# Minibinder design review: a Desulfallaceae sigma24 subunit

The target is a DNA-directed RNA polymerase specialized sigma subunit of the sigma24 family, from Desulfallaceae.

Target sequence: MPEKSSLVNDLDQLIIQVYTAGFYLTGHREKAEQLSALVFDKFSLPGFKTNKNLVWLLFCHVFRQYCEEQEEIGMNTTCSESHFLSGVELIQRALLELPPRERVAVILKYKVGLDCGEIAGCMDCSTNHVLGLLAAGKDKLRSKLSL

Starting binder sequence: MSEEERVRASMARVAARVVETVREGELELGRARDFPFRTGGKRYIIRVVPRRDDDGNLTVDVEIIRNGRVLDAFRASEIRLYILLRIRLYHVIL

The predicted pose of the binder on its target:
Amino acid sequence: MPEKSSLVNDLDQLIIQVYTAGFYLTGHREKAEQLSALVFDKFSLPGFKTNKNLVWLLFCHVFRQYCEEQEEIGMNTTCSESHFLSGVELIQRALLELPPRERVAVILKYKVGLDCGEIAGCMDCSTNHVLGLLAAGKDKLRSKLSL
Amino acid sequence: MSEEERVRASMARVAARVVETVREGELELGRARDFPFRTGGKRYIIRVVPRRDDDGNLTVDVEIIRNGRVLDAFRASEIRLYILLRIRLYHVIL
């Protein structure tokens, strides 16, 4: 098995997954880029061999710090109500309205594809707690997206 | 291998080549260097201009170009160049 080819494929997928998670968590391209950079700053890419579990642990840590920073600034959430939002915009708004821990769990599960054990590990909680976060998050999304 | 996977592999290769060239110090500060590549049946150019910021750190101005048009432009530190280039290529091409 060629190690260099495998490392490039794994790294490439991981970079895009981290960015995508950051985008769904924040709703902002620039903030997702910042979160991604903070996660990967500790690696000399592209030549460094990454540990997937460490990356997601770092991601959860970086996002927690982002949330604390937003709270300190007095996060200014401008919700522009529009009766003509696209389906994509409605989903993104619904995700942003989830409590941060539910939002992280849902995105790691359904956008990244981590299993509950992996999510529990990176969020430093039990798998039962993750199941609760997922159930609560999904229920809120279902309610917000019903017409 | 899916078509998307082939495109992503091509983007990874050119991004790695750009970063390697910048790190080797072969580029003249303030002078553009073009990295042409082809993926998905289309031809692109990554244009880089290495610079020094106010603190003396190496930064790179980057343009992603197709048919003479700048599709995206950004600035990156040397350390973050690979990550930001990969993200921006993903947005421009996929």
């Amino acid at each position: 098995m060629p190690e260099k080819s495998s490392l490039v494929n794994d790294l490439d997928q991981l970079i895009i997954q981290v960015y995508t998670a950051g985008f769904y968590l924040t709703g902002h391209r620039e903030k997702a880029e910042q979160l991604s950079a903070l996660v990967f700053d500790k690696f000399s890419l592209p030549g460094f061999k990454t540990n997937k579990n460490l990356v997601w642990l770092l991601f959860c840590h970086v996002f927690r710090q982002y949330c604390e920073e937003q709270e300190e600034i007095g996060m200014n959430t401008t919700c522009s109500e529009s009766h003509f939002l696209s389906g994509v915009e409605l989903i993104q708004r619904a995700l942003l309205e989830l409590p941060p821990r539910e939002r992280v769990a849902v995105i790691l599960k359904y956008k990244v594809g981590l299993d509950c054990g992996e999510i529990a590990g990176c969020m430093d909680c039990s798998t039962n707690h993750v199941l609760g976060l997922l159930a609560a998050g999904k229920d809120k999304l279902r309610s917000k997206l019903s017409l | 291998m899916s078509e998307e996977e082939r495109v992503r592999a091509s983007m990874a290769r050119v991004a790695a080549r750009v970063v390697e060239t910048v790190r080797e110090g072969e580029l003249e500060l303030g002078r553009a260097r073009d990295f042409p590549f082809r993926t998905g049946g289309k031809r692109y150019i990554i244009r880089v201009v290495p610079r020094r910021d106010d603190d003396g750190n190496l930064t790179v101005d980057v343009e992603i170009i197709r048919n003479g048009r700048v599709l995206d432009a950004f600035r990156a530190s040397e350390i973050r160049l690979y990550i930001l280039l990969r993200i921006r290529l993903y947005h421009v091409i996929l």

All structures and binding outcomes here are computed predictions, not measurements.

## I to F at position 83

The first design replaces I with F at position 83, in the binder's second helix, and predicted binding is much weaker than at the start. I83 sits against the target's hydrophobic I15, F40 and L45, whereas the variant cannot be placed reliably on the target. Phenylalanine is also hydrophobic, so its larger, rigid ring is the likely problem. The starting design remains the incumbent.

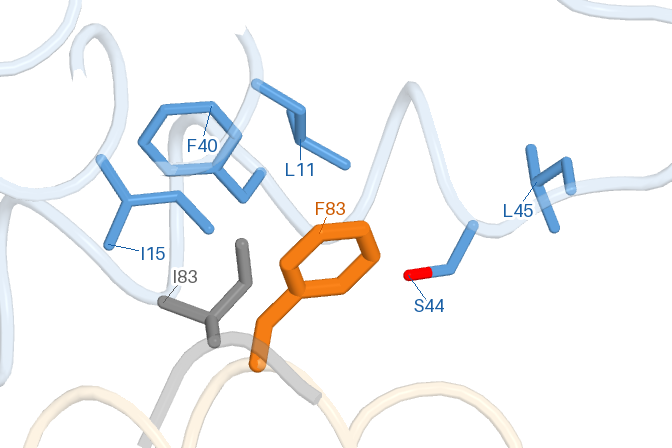
I to F at position 83, with the old side chain in gray, the new one in orange, and target residues including I15, F40 and L45 in blue. Here and below, any dashes link polar atoms that lie close in one sampled model; the discussion ignores those that don't recur across predictions.

## A to F at position 16

Changing A to F at position 16, in the first helix, brings a large predicted loss. The alanine only grazes target P46, and with phenylalanine no dependable complex emerges. A light contact need not mean spare room, and the ring may crowd the target's loop or the binder's own fold. A16 stays.

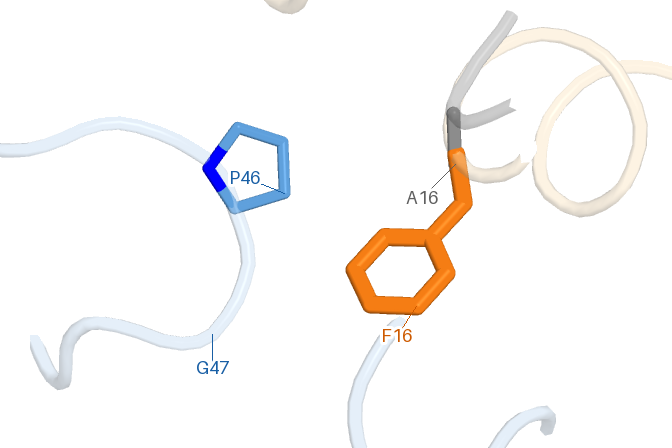
A to F at position 16, beside target P46 and G47.

## L to E at position 84

Replacing L with E at position 84, in the second helix, is expected to reduce affinity sharply. The leucine rests against target E33. The variant's binding geometry is uncertain, but glutamate would plausibly put one negative charge beside another while giving up nonpolar packing. The incumbent keeps L84.

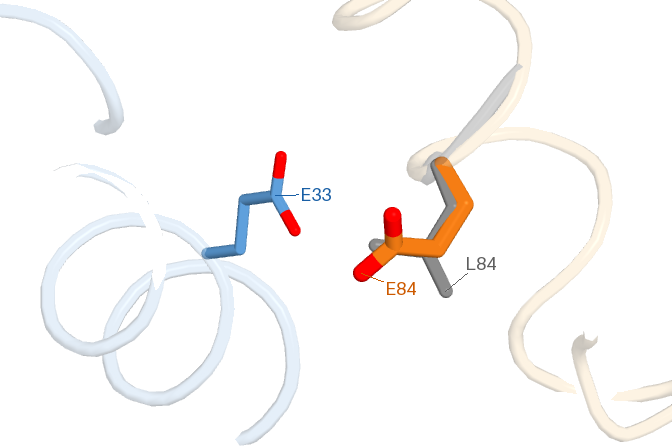
L to E at position 84, laid onto the incumbent's pose near target E33.

## R to K at position 80

The replacement of R with K at position 80, in the second helix, is computed to be strongly unfavorable. R80 lies against target A37 and D41 and forms a salt bridge with the latter, while the lysine design has no convincing placement. Since the charge is preserved, arginine's reach or its broad hydrogen-bonding group probably matters. R80 is retained.

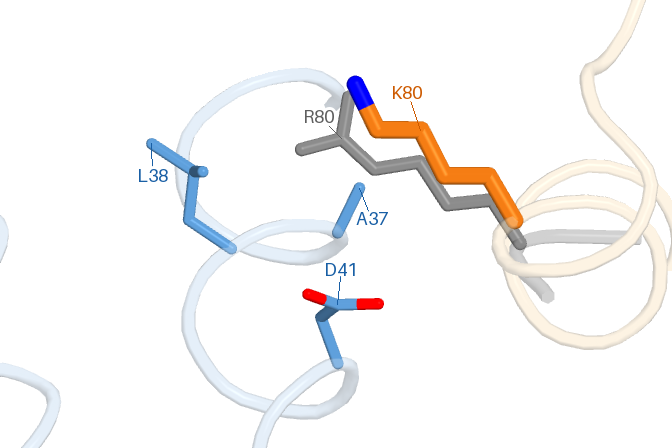
R to K at position 80, with target A37, L38 and D41.

## Y to I at position 82

Predicted binding is far weaker after changing Y to I at position 82, also in the second helix. The tyrosine leans on target loop residues L45 and P46. No trustworthy complex is found with isoleucine, whose shorter, branched side chain may fail to reach that loop. The replacement is dropped.

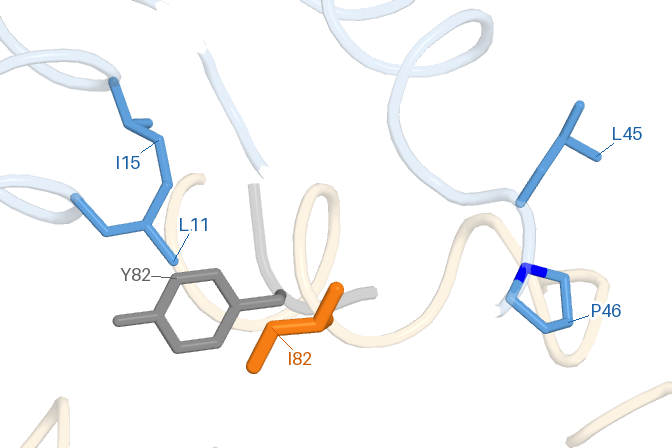
Y to I at position 82, with target L11, I15, L45 and P46.

## R to M at position 86

Changing R to M at position 86, in the second helix, leaves predicted binding essentially unchanged. Methionine still touches target D12 but cannot make arginine's salt bridge to it. Elsewhere, binder R8 stops packing against target D12, binder R23 loses its hydrogen bond to the target's L45 backbone, and binder Y82 loses contact with target P46.

The salt bridge at position 86 appears dispensable, although the contacts do not explain why these losses cost so little. With no predicted gain, the incumbent stands.

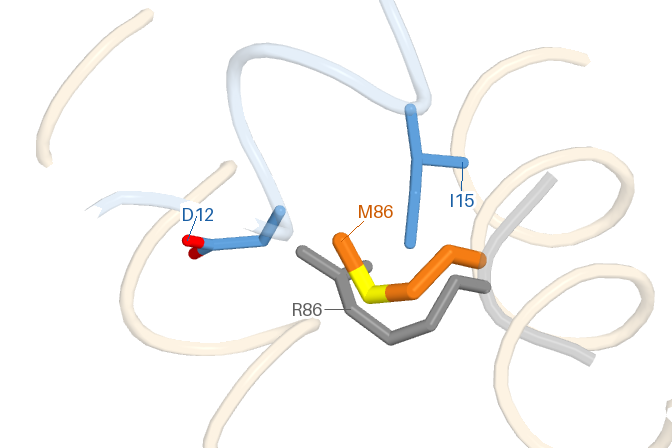
R to M at position 86, near target D12 and I15.

## R to D at position 86

A large predicted loss follows from R to D at position 86. Where arginine pairs with target D12, aspartate would present a like charge, and the design has no reliable bound arrangement. Given that neutral methionine is tolerated, repulsion or the shorter side chain is a likelier cause than the missing salt bridge alone. R86 stays.

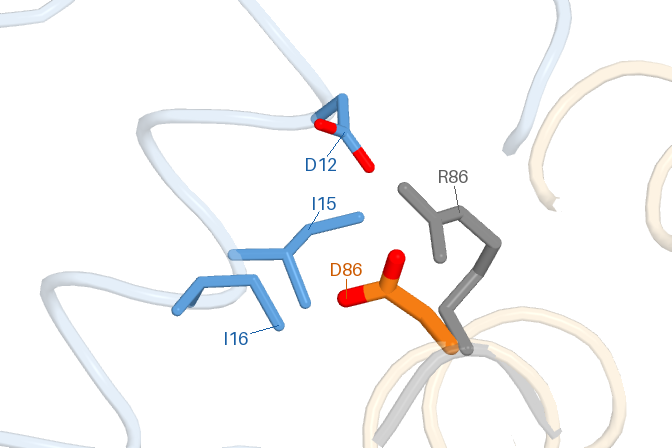
R to D at position 86, overlaid on the incumbent's pose with target D12, I15 and I16.

## Y to Q at position 90

Replacing Y with Q at position 90, late in the second helix, is expected to enhance affinity. Both side chains lie against target I16, so the contact changes are elsewhere. Binder Y82 gains a hydrogen bond to target D12, binder I87 meets target I15, and binder R8 loses both its packing and its salt bridge with D12.

The slimmer, more flexible glutamine may let the helix settle differently against the target. This design becomes the incumbent, and Q90 is carried forward.

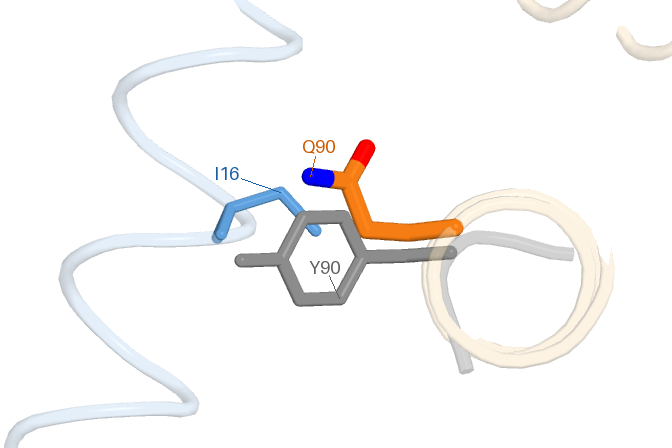
Y to Q at position 90, beside target I16.

## R to Y at position 23

With R changed to Y at position 23, in the first helix, predicted binding is much weaker than the new incumbent's. R23 hydrogen-bonds to the backbone of target L45, and the tyrosine design cannot be positioned with confidence. A hydroxyl on a rigid ring probably cannot reproduce the geometry of arginine's flexible donor. The incumbent is unchanged.

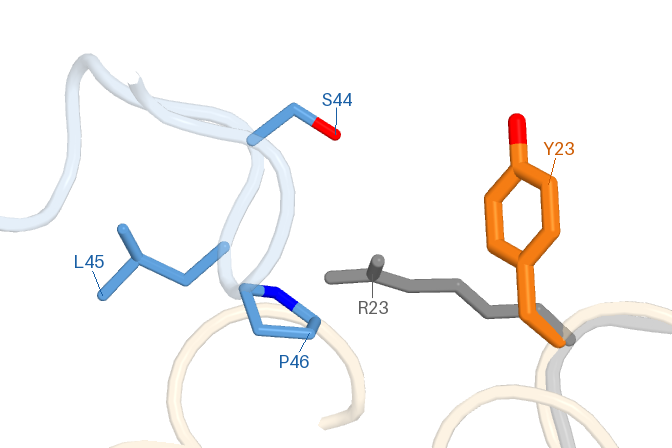
R to Y at position 23, laid onto the incumbent's pose by target S44, L45 and P46.

## R to E at position 80

Changing R to E at position 80 is computed to be highly unfavorable. In the incumbent, R80 touches target A37 and pairs with D41, while the glutamate design yields no credible complex. Repulsion from D41 may contribute, but lysine's similar result suggests a need for arginine's shape as well as its charge. R80 stays.

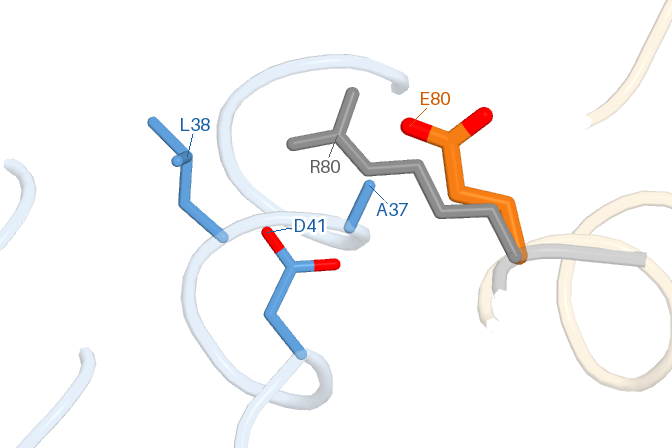
R to E at position 80, overlaid on the incumbent's pose with target A37, L38 and D41.

## R to K at position 23

The replacement of R with K at position 23 gives a predicted loss. Lysine only brushes target L45, and the backbone hydrogen bond disappears. Binder Y82 also loses its hydrogen bond to target D12, though binder I87 picks up a contact with target E33.

Lysine does less damage than tyrosine, perhaps because it remains flexible and positive, but it seems to lack the reach this bond needs. The incumbent keeps R23.

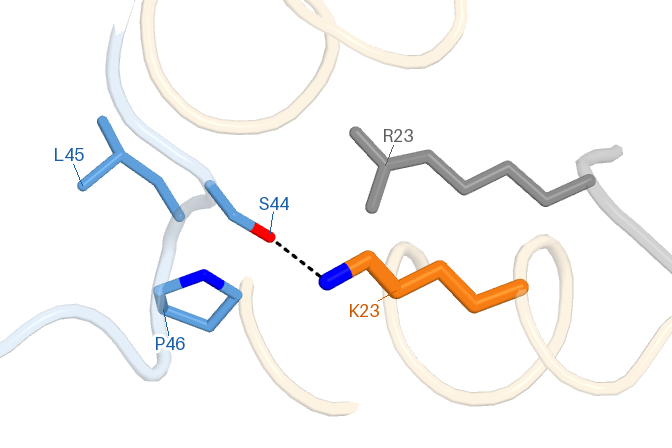
R to K at position 23, with target S44, L45 and P46.

## I to K at position 79

Predicted binding is much stronger after changing I to K at position 79, in the second helix. Isoleucine hardly reaches target D41, whereas lysine lies against it and hydrogen-bonds to its backbone. A long side chain ending in a donor seems to turn a marginal position into a useful one. Its positive charge may also suit the acidic surroundings, although no salt bridge is modelled. K79 joins Q90 in the new incumbent.

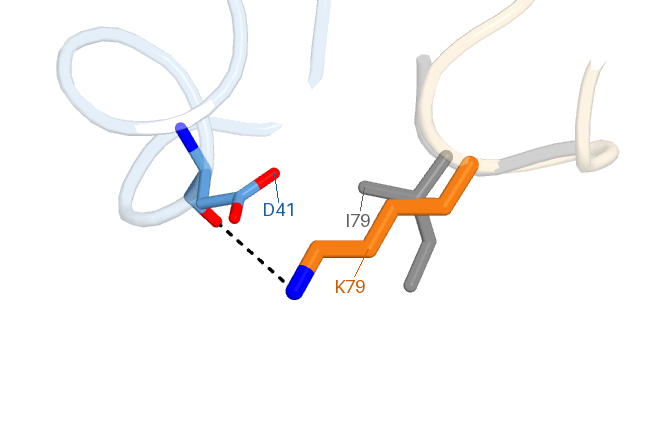
I to K at position 79, beside target D41.

## I to F at position 87

Replacing I with F at position 87, in the second helix, is expected to reduce affinity greatly. In the incumbent, I87 nestles against target Y19 and E33. An aromatic partner for Y19 is chemically plausible, yet the variant has no dependable placement, suggesting that the ring is too bulky here. The replacement is discarded.

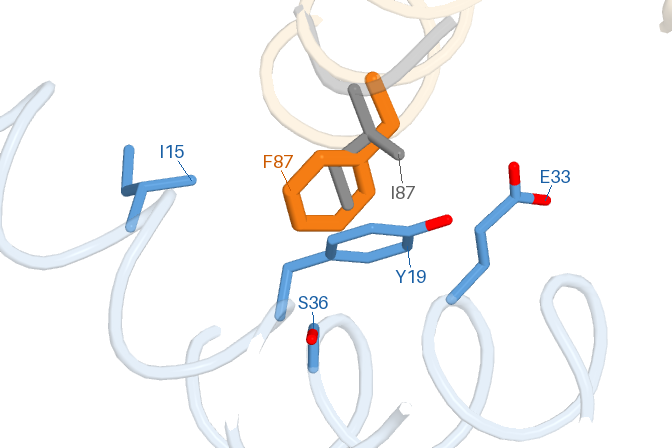
I to F at position 87, with target I15, Y19, E33 and S36.

## R to F at position 88

Changing R to F at position 88, in the second helix, produces a large predicted loss. R88 runs alongside target E33 and forms a salt bridge with it. The variant's complex is too uncertain to interpret, but phenylalanine offers a carboxylate neither a positive charge nor a conventional hydrogen bond, which may explain the result. R88 is kept.

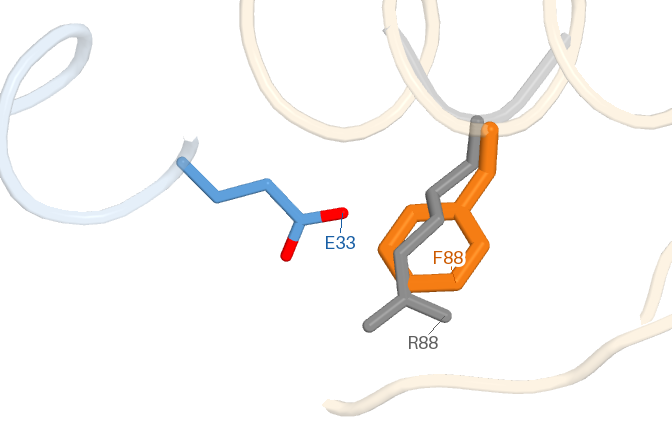
R to F at position 88, laid onto the incumbent's pose near target E33.

## I to V at position 83

The replacement of I with V at position 83 is computed to be favorable. Valine keeps the contacts with target I15 and F40 and exchanges L45 for S36. Together with the phenylalanine result, this suggests a tight hydrophobic site where one carbon fewer lets the helix seat more comfortably. This design becomes the incumbent.

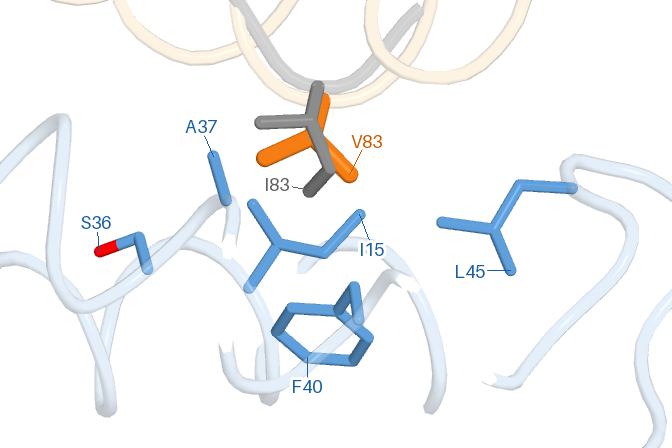
I to V at position 83, with target I15, S36, A37, F40 and L45.

## The combined replacements at positions 79, 83 and 90

The best design overall carries I to K at position 79, I to V at position 83 and Y to Q at position 90. Its predicted binding is much stronger than the starting design's, and its interface is modelled with confidence.

Final binder sequence: MSEEERVRASMARVAARVVETVREGELELGRARDFPFRTGGKRYIIRVVPRRDDDGNLTVDVEIIRNGRVLDAFRASEKRLYVLLRIRLQHVIL

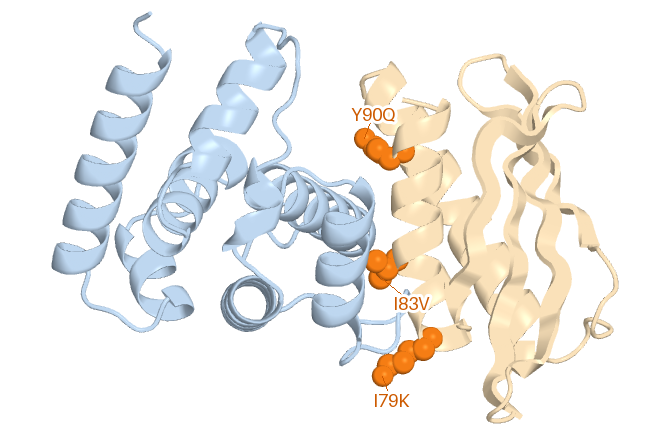
The whole final complex, with the target in pale blue, the binder in pale orange, and the replaced side chains K79, V83 and Q90 as orange spheres.

## What this target wants from a binder

The predictions favor an interface carried by the binder's second helix, with compact hydrophobic side chains at its center: V83 against target I15, S36 and F40, and I87 against target I15 and Y19. Nearby, binder Y82 covers target I15, L45 and P46 and hydrogen-bonds to D12. Glutamine is preferred to tyrosine at position 90, over target I16. Binder H91 also touches target Y19, but its role is untested.

Around this center, the predictions favor long, positive hydrogen-bond donors. Binder K79 and R80 engage the backbone and carboxylate of target D41, respectively, R88 pairs with target E33, and R23 reaches from the first helix to the target's L45 backbone. Position 86, facing target D12, accepts either arginine or methionine.

They disfavor phenylalanine at binder positions 16, 83, 87 and 88, and acidic side chains at 80, 84 and 86, next to the target's own acids. Isoleucine at 82 and tyrosine at 23 are also best avoided, and at 23 and 80 even lysine is predicted to be a poor substitute for arginine.